# Reading a nanobody's interface with SH3 domain-binding glutamic acid-rich-like protein 2

The starting design is a 117-residue nanobody with no reliably defined position on its target, SH3 domain-binding glutamic acid-rich-like protein 2. All structures and binding effects here are inferred by computation, not observed in experiments.

Target sequence: MVIRVFIASSSGFVAIKKKQQDVVRFLEANKIEFEEVDITMSEEQRQWMYKNVPPEKKPTQGNPLPPQIFNGDRYCGDYDSFFESKESNTVFSFLGLKPRLASKAEP

Starting nanobody: EVQLVESGGGLVQPGGSLTLSCAASGFTFSDYDMAWYRQAPGKKRELVAFILKDGLPFYMDSVKGRFTISRDNAKNSVYLQMNSLRAEDTAVYYCAANEPGTKRLSWGQGTLVTVSS

Structure prediction before any mutation:
């Protein structure tokens, strides 16, 4: 099972870019294996993302804003859910991963 | 060379509607993702909405349900339909084009929208 972070690579979209980077950098800092899936580079992956975001998380108009986070095919959440999971120290559960052993300093 | 020309700005009363247009030239329009940004006096330029090259639109929360972005690849144009306008929508609106495979944006000159009673 691999964490997938759906992103839009367009750099001029600063508000989206910062959120995408925050997710990616957290995963890198915690050495969590993941793939970035760029919806601007693959129509198939973009359509998959839209289809697999739960209906209650889809906007009434337009499409779910990146980043969108999955573990394999299972939806984890968007940036707001990710941020809340960090604030409540539940991010590994949010990602569907086993808790890490408390042998390392907390990042 | 990328050229973007916005039009359709003007003075409108609160609750009113306005349609912005952006005519593009100098590039293969159908390969570019397009966006509308705005900048109010004394504020940072902010993203309003964007539309991917295949026509898939995205909206920031401040405009959801009120604005609609669209594109017409046959006319090399992107549009912003603005409804239920509010005073806080007053800004210079900019069309932006994202060069495929890069993080670079090209910008138009902007068109002023003033929402005032």
């Amino acid at each position: 099972m691999v964490i997938r972070v759906f992103i839009a690579s367009s750099s001029g979209f600063v508000a989206i870019k910062k959120k995408q980077q925050d997710v990616v950098r957290f995963l890198e800092a915690n050495k969590i294996e993941f793939e970035e899936v760029d919806i601007t580079m693959s129509e198939e992956q973009r359509q998959w993302m839209y289809k697999n975001v739960p209906p209650e998380k889809k906007p009434t108009q337009g499409n779910p804003l990146p980043p969108q986070i999955f573990n394999g095919d299972r939806y984890c959440g968007d940036y707001d859910s990710f941020f809340e999971s960090k604030e409540s120290n539940t991010v590994f559960s949010f990602l569907g991963l086993k808790p890490r052993l408390a042998s390392k300093a907390e990042p | 060379e990328v050229q973007l020309v916005e039009s359709g700005g003007g003075l409108v009363q609160p609750g009113g509607s306005l349609t912005l247009s952006c005519a593009a030239s100098g590039f293969t329009f159908s390969d570019y993702d397009m966006a509308w940004y705005r900048q109010a006096p004394g504020k940072k330029r902010e993203l309003v909405a964007f539309i991917l090259k295949d026509g898939l639109p995205f909206y920031m929360d401040s405009v959801k349900g009120r604005f609609t972005i669209s594109r017409d690849n046959a006319k090399n144009s992107v549009y912003l339909q603005m409804n239920s306008l509010r005073a806080e929508d007053t800004a210079v609106y900019y069309c932006a084009a994202n060069e495929p495979g890069t993080k670079r944006l090209s910008w138009g000159q902007g068109t002023l929208v003033t929402v005032s009673s």

Numbering runs sequentially along each chain, without an antibody scheme. Each candidate makes one substitution in the baseline, the best nanobody so far.

## Across the three binding loops

With no contacts to go on, what does Ala35→Tyr do in CDR1?

Prediction: The candidate ranks worse. Its placement is still uncertain, so contacts cannot explain why.

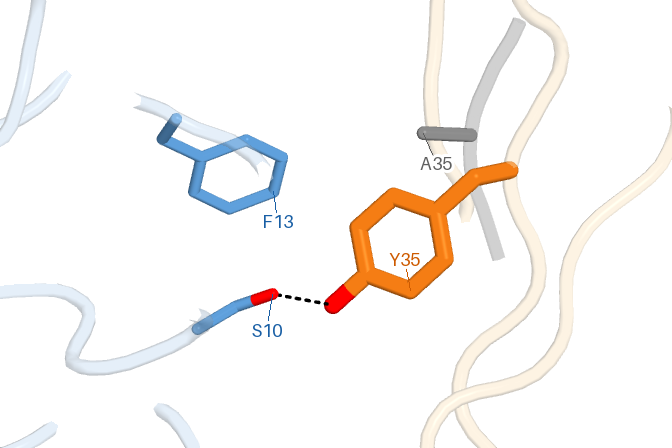
Ala35→Tyr near target Ser10 and Phe13, with the old side chain gray, the new one orange and target residues blue. Throughout, dashed lines are the polar contacts of just the one model drawn; the text counts only contacts that most of the models share.

What about Phe50→Val, which trades a CDR2 ring for a small branched side chain?

Prediction: The substitution is expected to hurt. Aromatic surface may matter here, but there is no dependable pose to check.

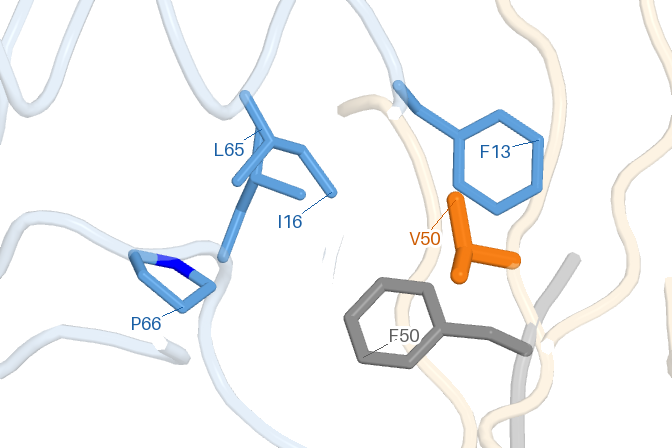
Phe50→Val beside target Phe13, Ile16, Leu65 and Pro66.

What follows from reversing a CDR3 charge with Lys103→Glu?

Prediction: A large predicted gain makes this the baseline. The nanobody now takes a defined pose, with Glu103 resting against target Ser11 and forming a salt bridge to target Lys17. The old lysine may have been repelled by that same positive charge.

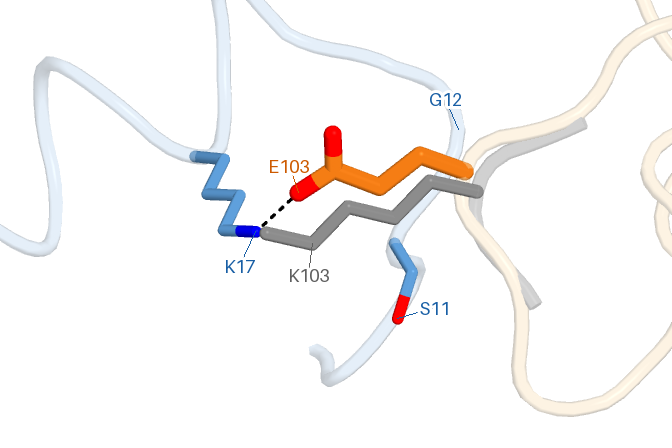
Lys103→Glu, with the designs superimposed, near target Ser11, Gly12 and Lys17.

## Nonpolar side chains in CDR2 and CDR1

Binder Phe58 in CDR2 lies against target Ile39, Asn63, Pro64, Leu65 and Pro66. How does Phe58→Thr fare?

Prediction: It ranks far worse, and the pose becomes uncertain. A small polar side chain probably cannot cover this largely nonpolar patch.

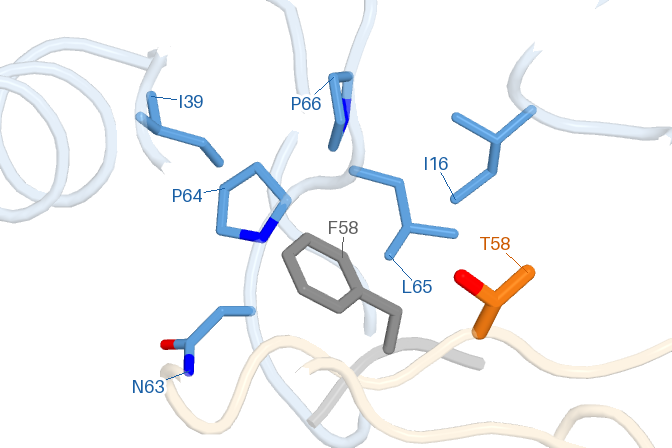
Phe58→Thr among target Ile39, Asn63, Pro64, Leu65 and Pro66.

Binder Leu52, also in CDR2, only grazes target Ala8, Ser10 and Thr40. Does Leu52→Asn matter?

Prediction: Predicted affinity falls sharply, and no reliable pose remains. Such light contacts hardly explain this; leucine may help shape the loop.

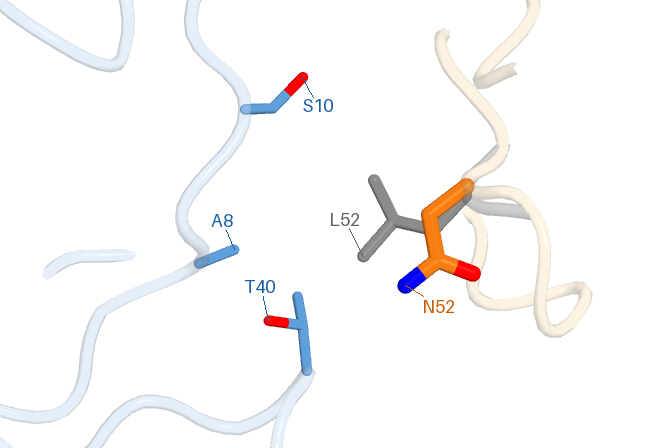
Leu52→Asn, overlaid on the baseline pose, near target Ala8, Ser10 and Thr40.

Binder Ala35 now touches target Phe13. What happens with the larger side chain of Ala35→Ile?

Prediction: The predicted loss is large. Ile35 still meets Phe13, and binder Glu103 gains a backbone hydrogen bond to target Ser11. However, binder Asp33 and Asn98 lose contact with Phe13, and Asn98 loses its hydrogen bond to target Gly12. The extra bulk seems to push the ring away from its other partners.

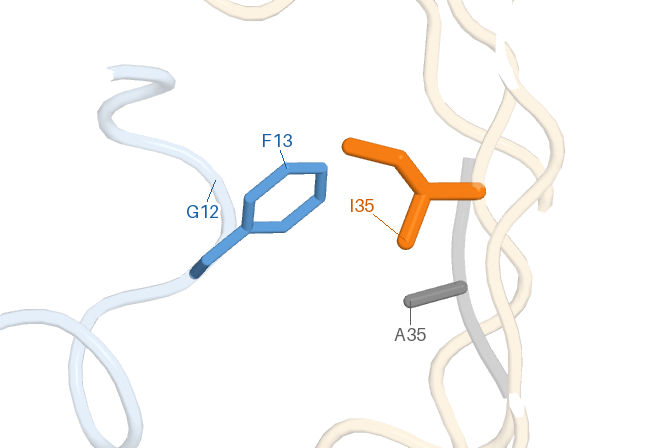
Ala35→Ile beside target Gly12 and Phe13.

Back at the patch around target Ile39 and Pro66, what does the nonpolar exchange Phe58→Leu do?

Prediction: It is predicted to impair binding severely, leaving the pose unresolved. Since leucine and threonine both lose, the site probably favors the broad, flat ring over hydrophobicity alone.

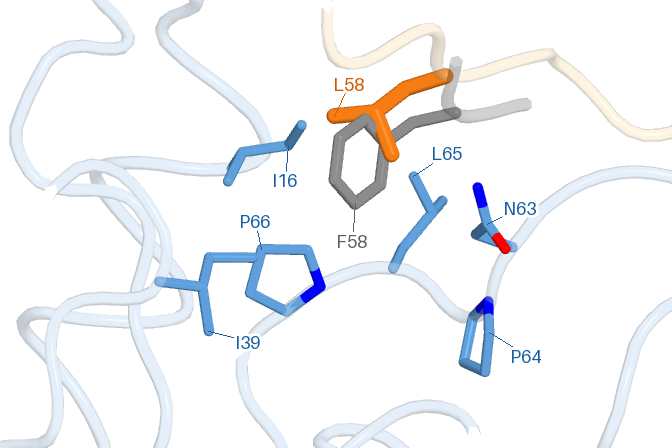
Phe58→Leu among target Ile39, Asn63, Pro64, Leu65 and Pro66.

## Around the target loop from Ala8 to Phe13

Binder Asn98 in CDR3 touches target Gly12 and Phe13 and hydrogen-bonds to the Gly12 backbone. How does Asn98→Thr compare?

Prediction: It ranks worse. Thr98 touches both residues but lacks the hydrogen bond, perhaps because its hydroxyl has less reach. Binder Asp33 also loses a hydrogen bond to target Ser10, and binder Glu103 leaves target Ser11. Separating the like charges of binder Asp61 and target Asp80 apparently does not compensate.

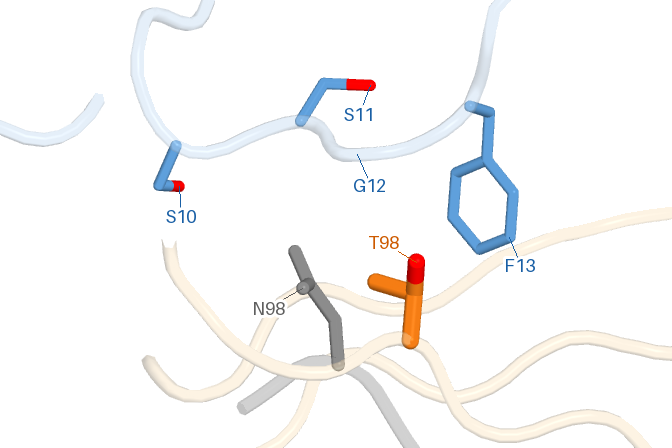
Asn98→Thr along target Ser10 through Phe13.

And Asn98→Leu, which offers target Gly12 and Phe13 a similar shape without the amide?

Prediction: This too is expected to hurt. Leu98 keeps the packing but cannot make the hydrogen bond. The same Asp33 and Glu103 contacts go, and binder Leu105 parts from target Gly12. Together, the two candidates suggest that the amide helps align this region.

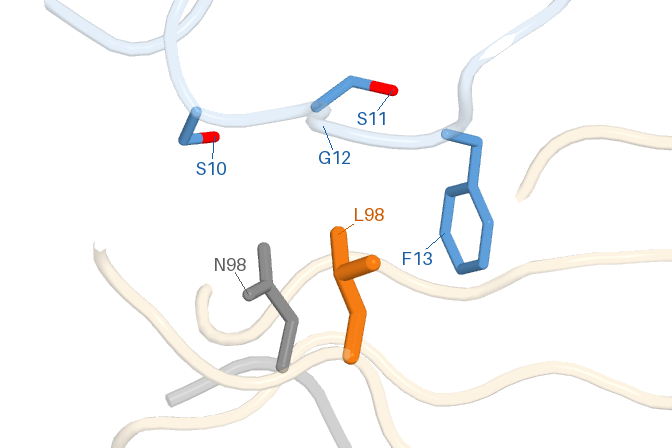
Asn98→Leu along target Ser10 through Phe13.

Binder Thr102 in CDR3 brushes target Ser11 and Gly12. What comes of removing a methyl group with Thr102→Ser?

Prediction: Predicted affinity falls. Serine makes the same faint contacts, so they leave the result unexplained.

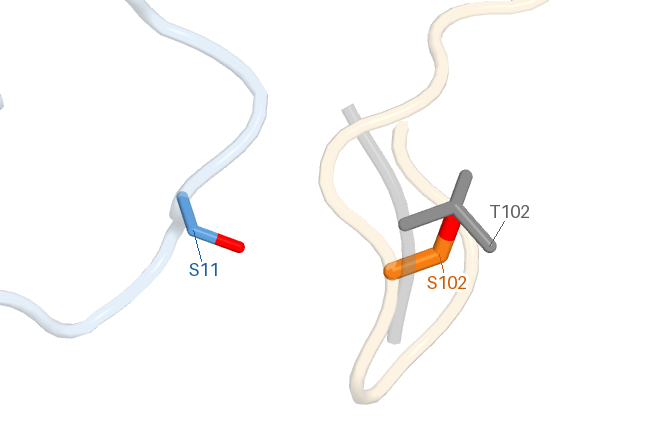
Thr102→Ser next to target Ser11.

What if Leu52→Asp puts a charge where leucine skims target Ala8, Ser10 and Thr40?

Prediction: The candidate ranks far worse and cannot be placed reliably. Neutral asparagine does likewise, so the loss of leucine's nonpolar side chain is a likelier cause than charge alone.

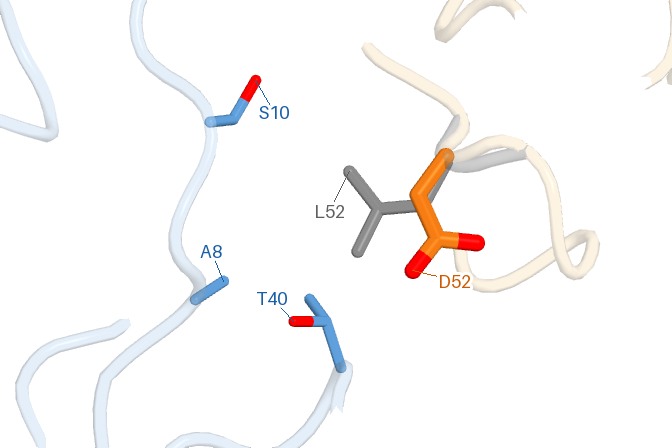
Leu52→Asp, overlaid on the baseline pose, near target Ala8, Ser10 and Thr40.

Binder Leu105 in CDR3 sits against target Gly12 and Phe13. Which way does Leu105→Gln go?

Prediction: It brings a predicted loss. Gln105 scarcely reaches Phe13, binder Asp33 leaves that ring, Asn98 loses its hydrogen bond, and Glu103 slips off target Ser11. Binder Leu47, Asp54 and Leu56 gain contacts with target Phe13, Arg46 and Asn63, respectively. Even with a salt bridge among them, these seem not to replace leucine's nonpolar cover.

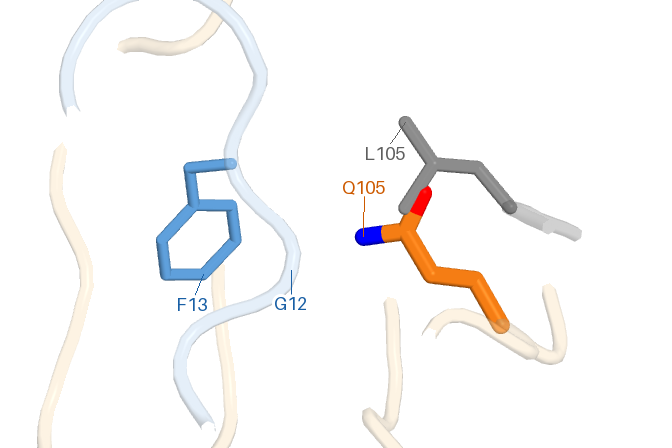
Leu105→Gln beside target Gly12 and Phe13.

## CDR2 near target Thr40, Arg46 and Gln61

Binder Pro57 rests on target Gly62 and makes backbone hydrogen bonds with target Asn63. What does Pro57→Arg do?

Prediction: Predicted affinity rises greatly, and Arg57 joins Glu103 in the baseline. It keeps the backbone-to-backbone bond with Asn63 and adds a hydrogen bond to target Gln61, though Glu103 no longer leans on target Ser11. The new bond may account for the gain, as may freeing the backbone from proline's ring.

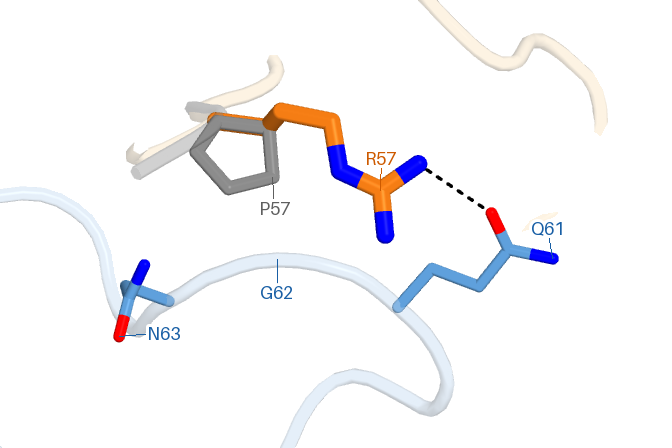
Pro57→Arg alongside target Gln61, Gly62 and Asn63.

Binder Asp54 has only glancing contact with target Thr40. How does Asp54→Tyr rank?

Prediction: It ranks far worse. Yet Tyr54 settles against Thr40, binder Phe58 gains contact with target Pro64, and binder Glu103 presses on target Lys17. These contacts do not explain the loss; the aspartate may support the CDR2 turn or complement target Arg46.

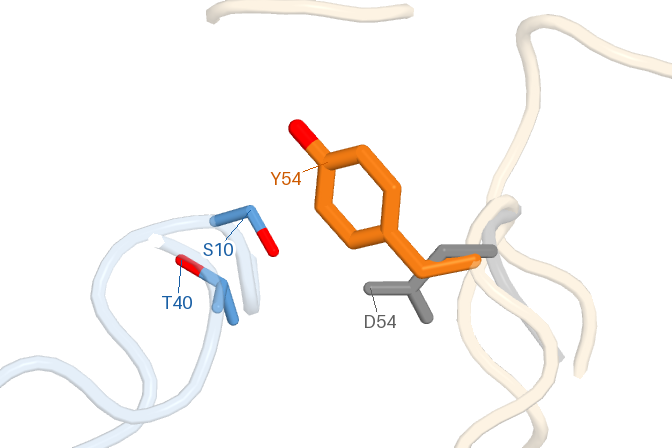
Asp54→Tyr near target Ser10 and Thr40.

Binder Leu56 leans on target Arg46. What is the effect of Leu56→Trp?

Prediction: It is expected to hurt badly. Trp56 spreads across target Ile39, Arg46, Met49, Tyr50 and Asn63, and other new contacts include a salt bridge from binder Asp54 to Arg46. But binder Phe58 loses target Ile39 while gaining Pro64, and binder Met60 loses target Leu65. The large ring plausibly displaces more valuable packing.

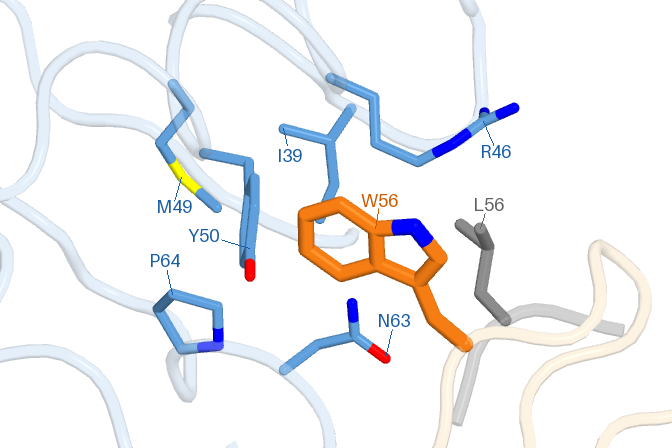
Leu56→Trp among target Ile39, Arg46, Met49, Tyr50 and Asn63.

Binder Tyr59 lies against target Gln61. Where does Tyr59→Met lead?

Prediction: It is predicted to improve binding and enters the baseline. Met59 touches the same residue, so the reason is unclear; a flexible chain may fit Gln61 more comfortably.

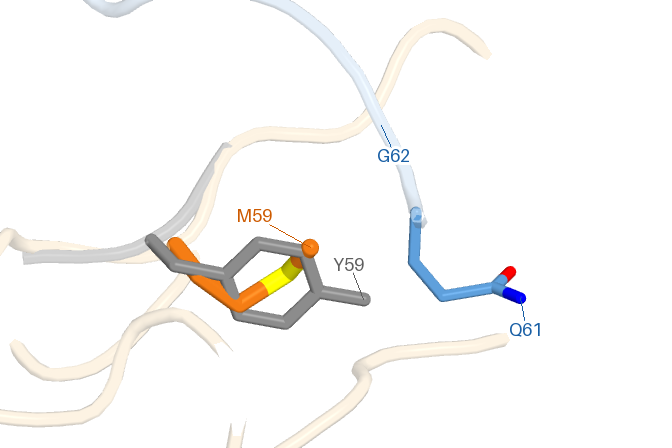
Tyr59→Met beside target Gln61 and Gly62.

## CDR1 at position 31

Binder Asp31 has no persistent contact with the target. Does removing its charge with Asp31→Ser change anything?

Prediction: The candidate ranks about the same, and the baseline keeps Asp31. Serine finds no lasting partner either, which probably explains the tie.

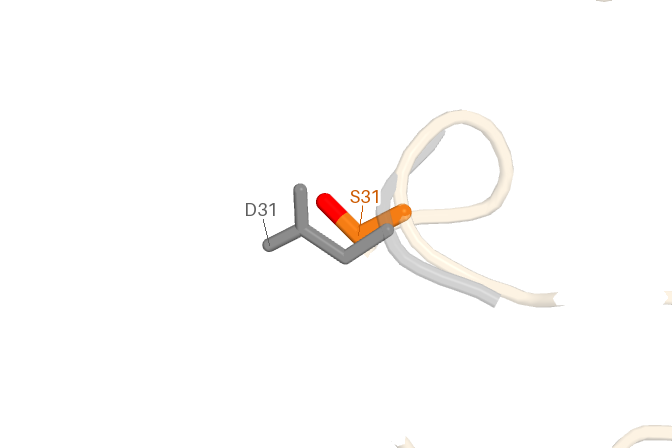
Asp31→Ser, with no target residue near enough to draw.

## The whole interface

The best design combines Lys103→Glu, Pro57→Arg and Tyr59→Met. It ranks far better than the start, and its interface is predicted with confidence.

Final nanobody: EVQLVESGGGLVQPGGSLTLSCAASGFTFSDYDMAWYRQAPGKKRELVAFILKDGLRFMMDSVKGRFTISRDNAKNSVYLQMNSLRAEDTAVYYCAANEPGTERLSWGQGTLVTVSS

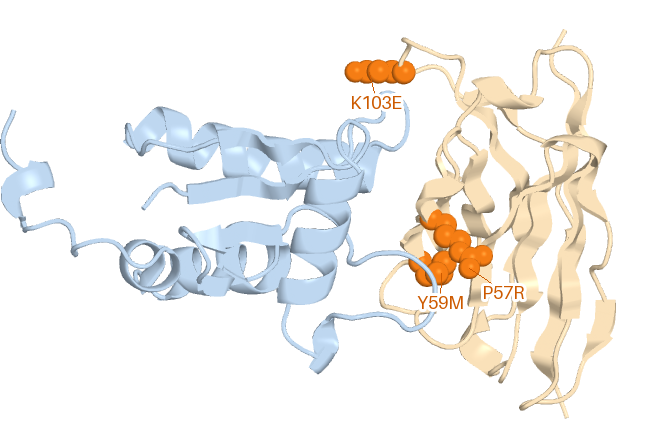
The final complex, with the target pale blue, the binder pale orange and the substituted side chains as orange spheres.

What does this target want from a binder? The predictions favor two nonpolar contact areas with polar links beside them. Target Phe13 is surrounded by binder Asp33, Ala35, Tyr37, Phe50, Asn98 and Leu105. Among the side chains tried, the preference is for a small one at 35, a ring at 50, a hydrogen-bonding amide at 98 and a nonpolar one at 105. Nearby, threonine is favored at 102, and glutamate at 103 to meet target Lys17.

In the second area, binder Phe58 lays its ring against target Ile39, Leu65 and Pro66, with leucines preferred at binder positions 52 and 56 and aspartate at 54. Binder Arg57 hydrogen-bonds to target Gln61 and Asn63, while binder Met59 rests on Gln61.

The predictions argue against added bulk at binder positions 35, 54 and 56, polar replacements at 52 and 105, and removal of the rings at 50 and 58. They favor preserving the fit around target Phe13 and binder Phe58 over simply touching more of the target.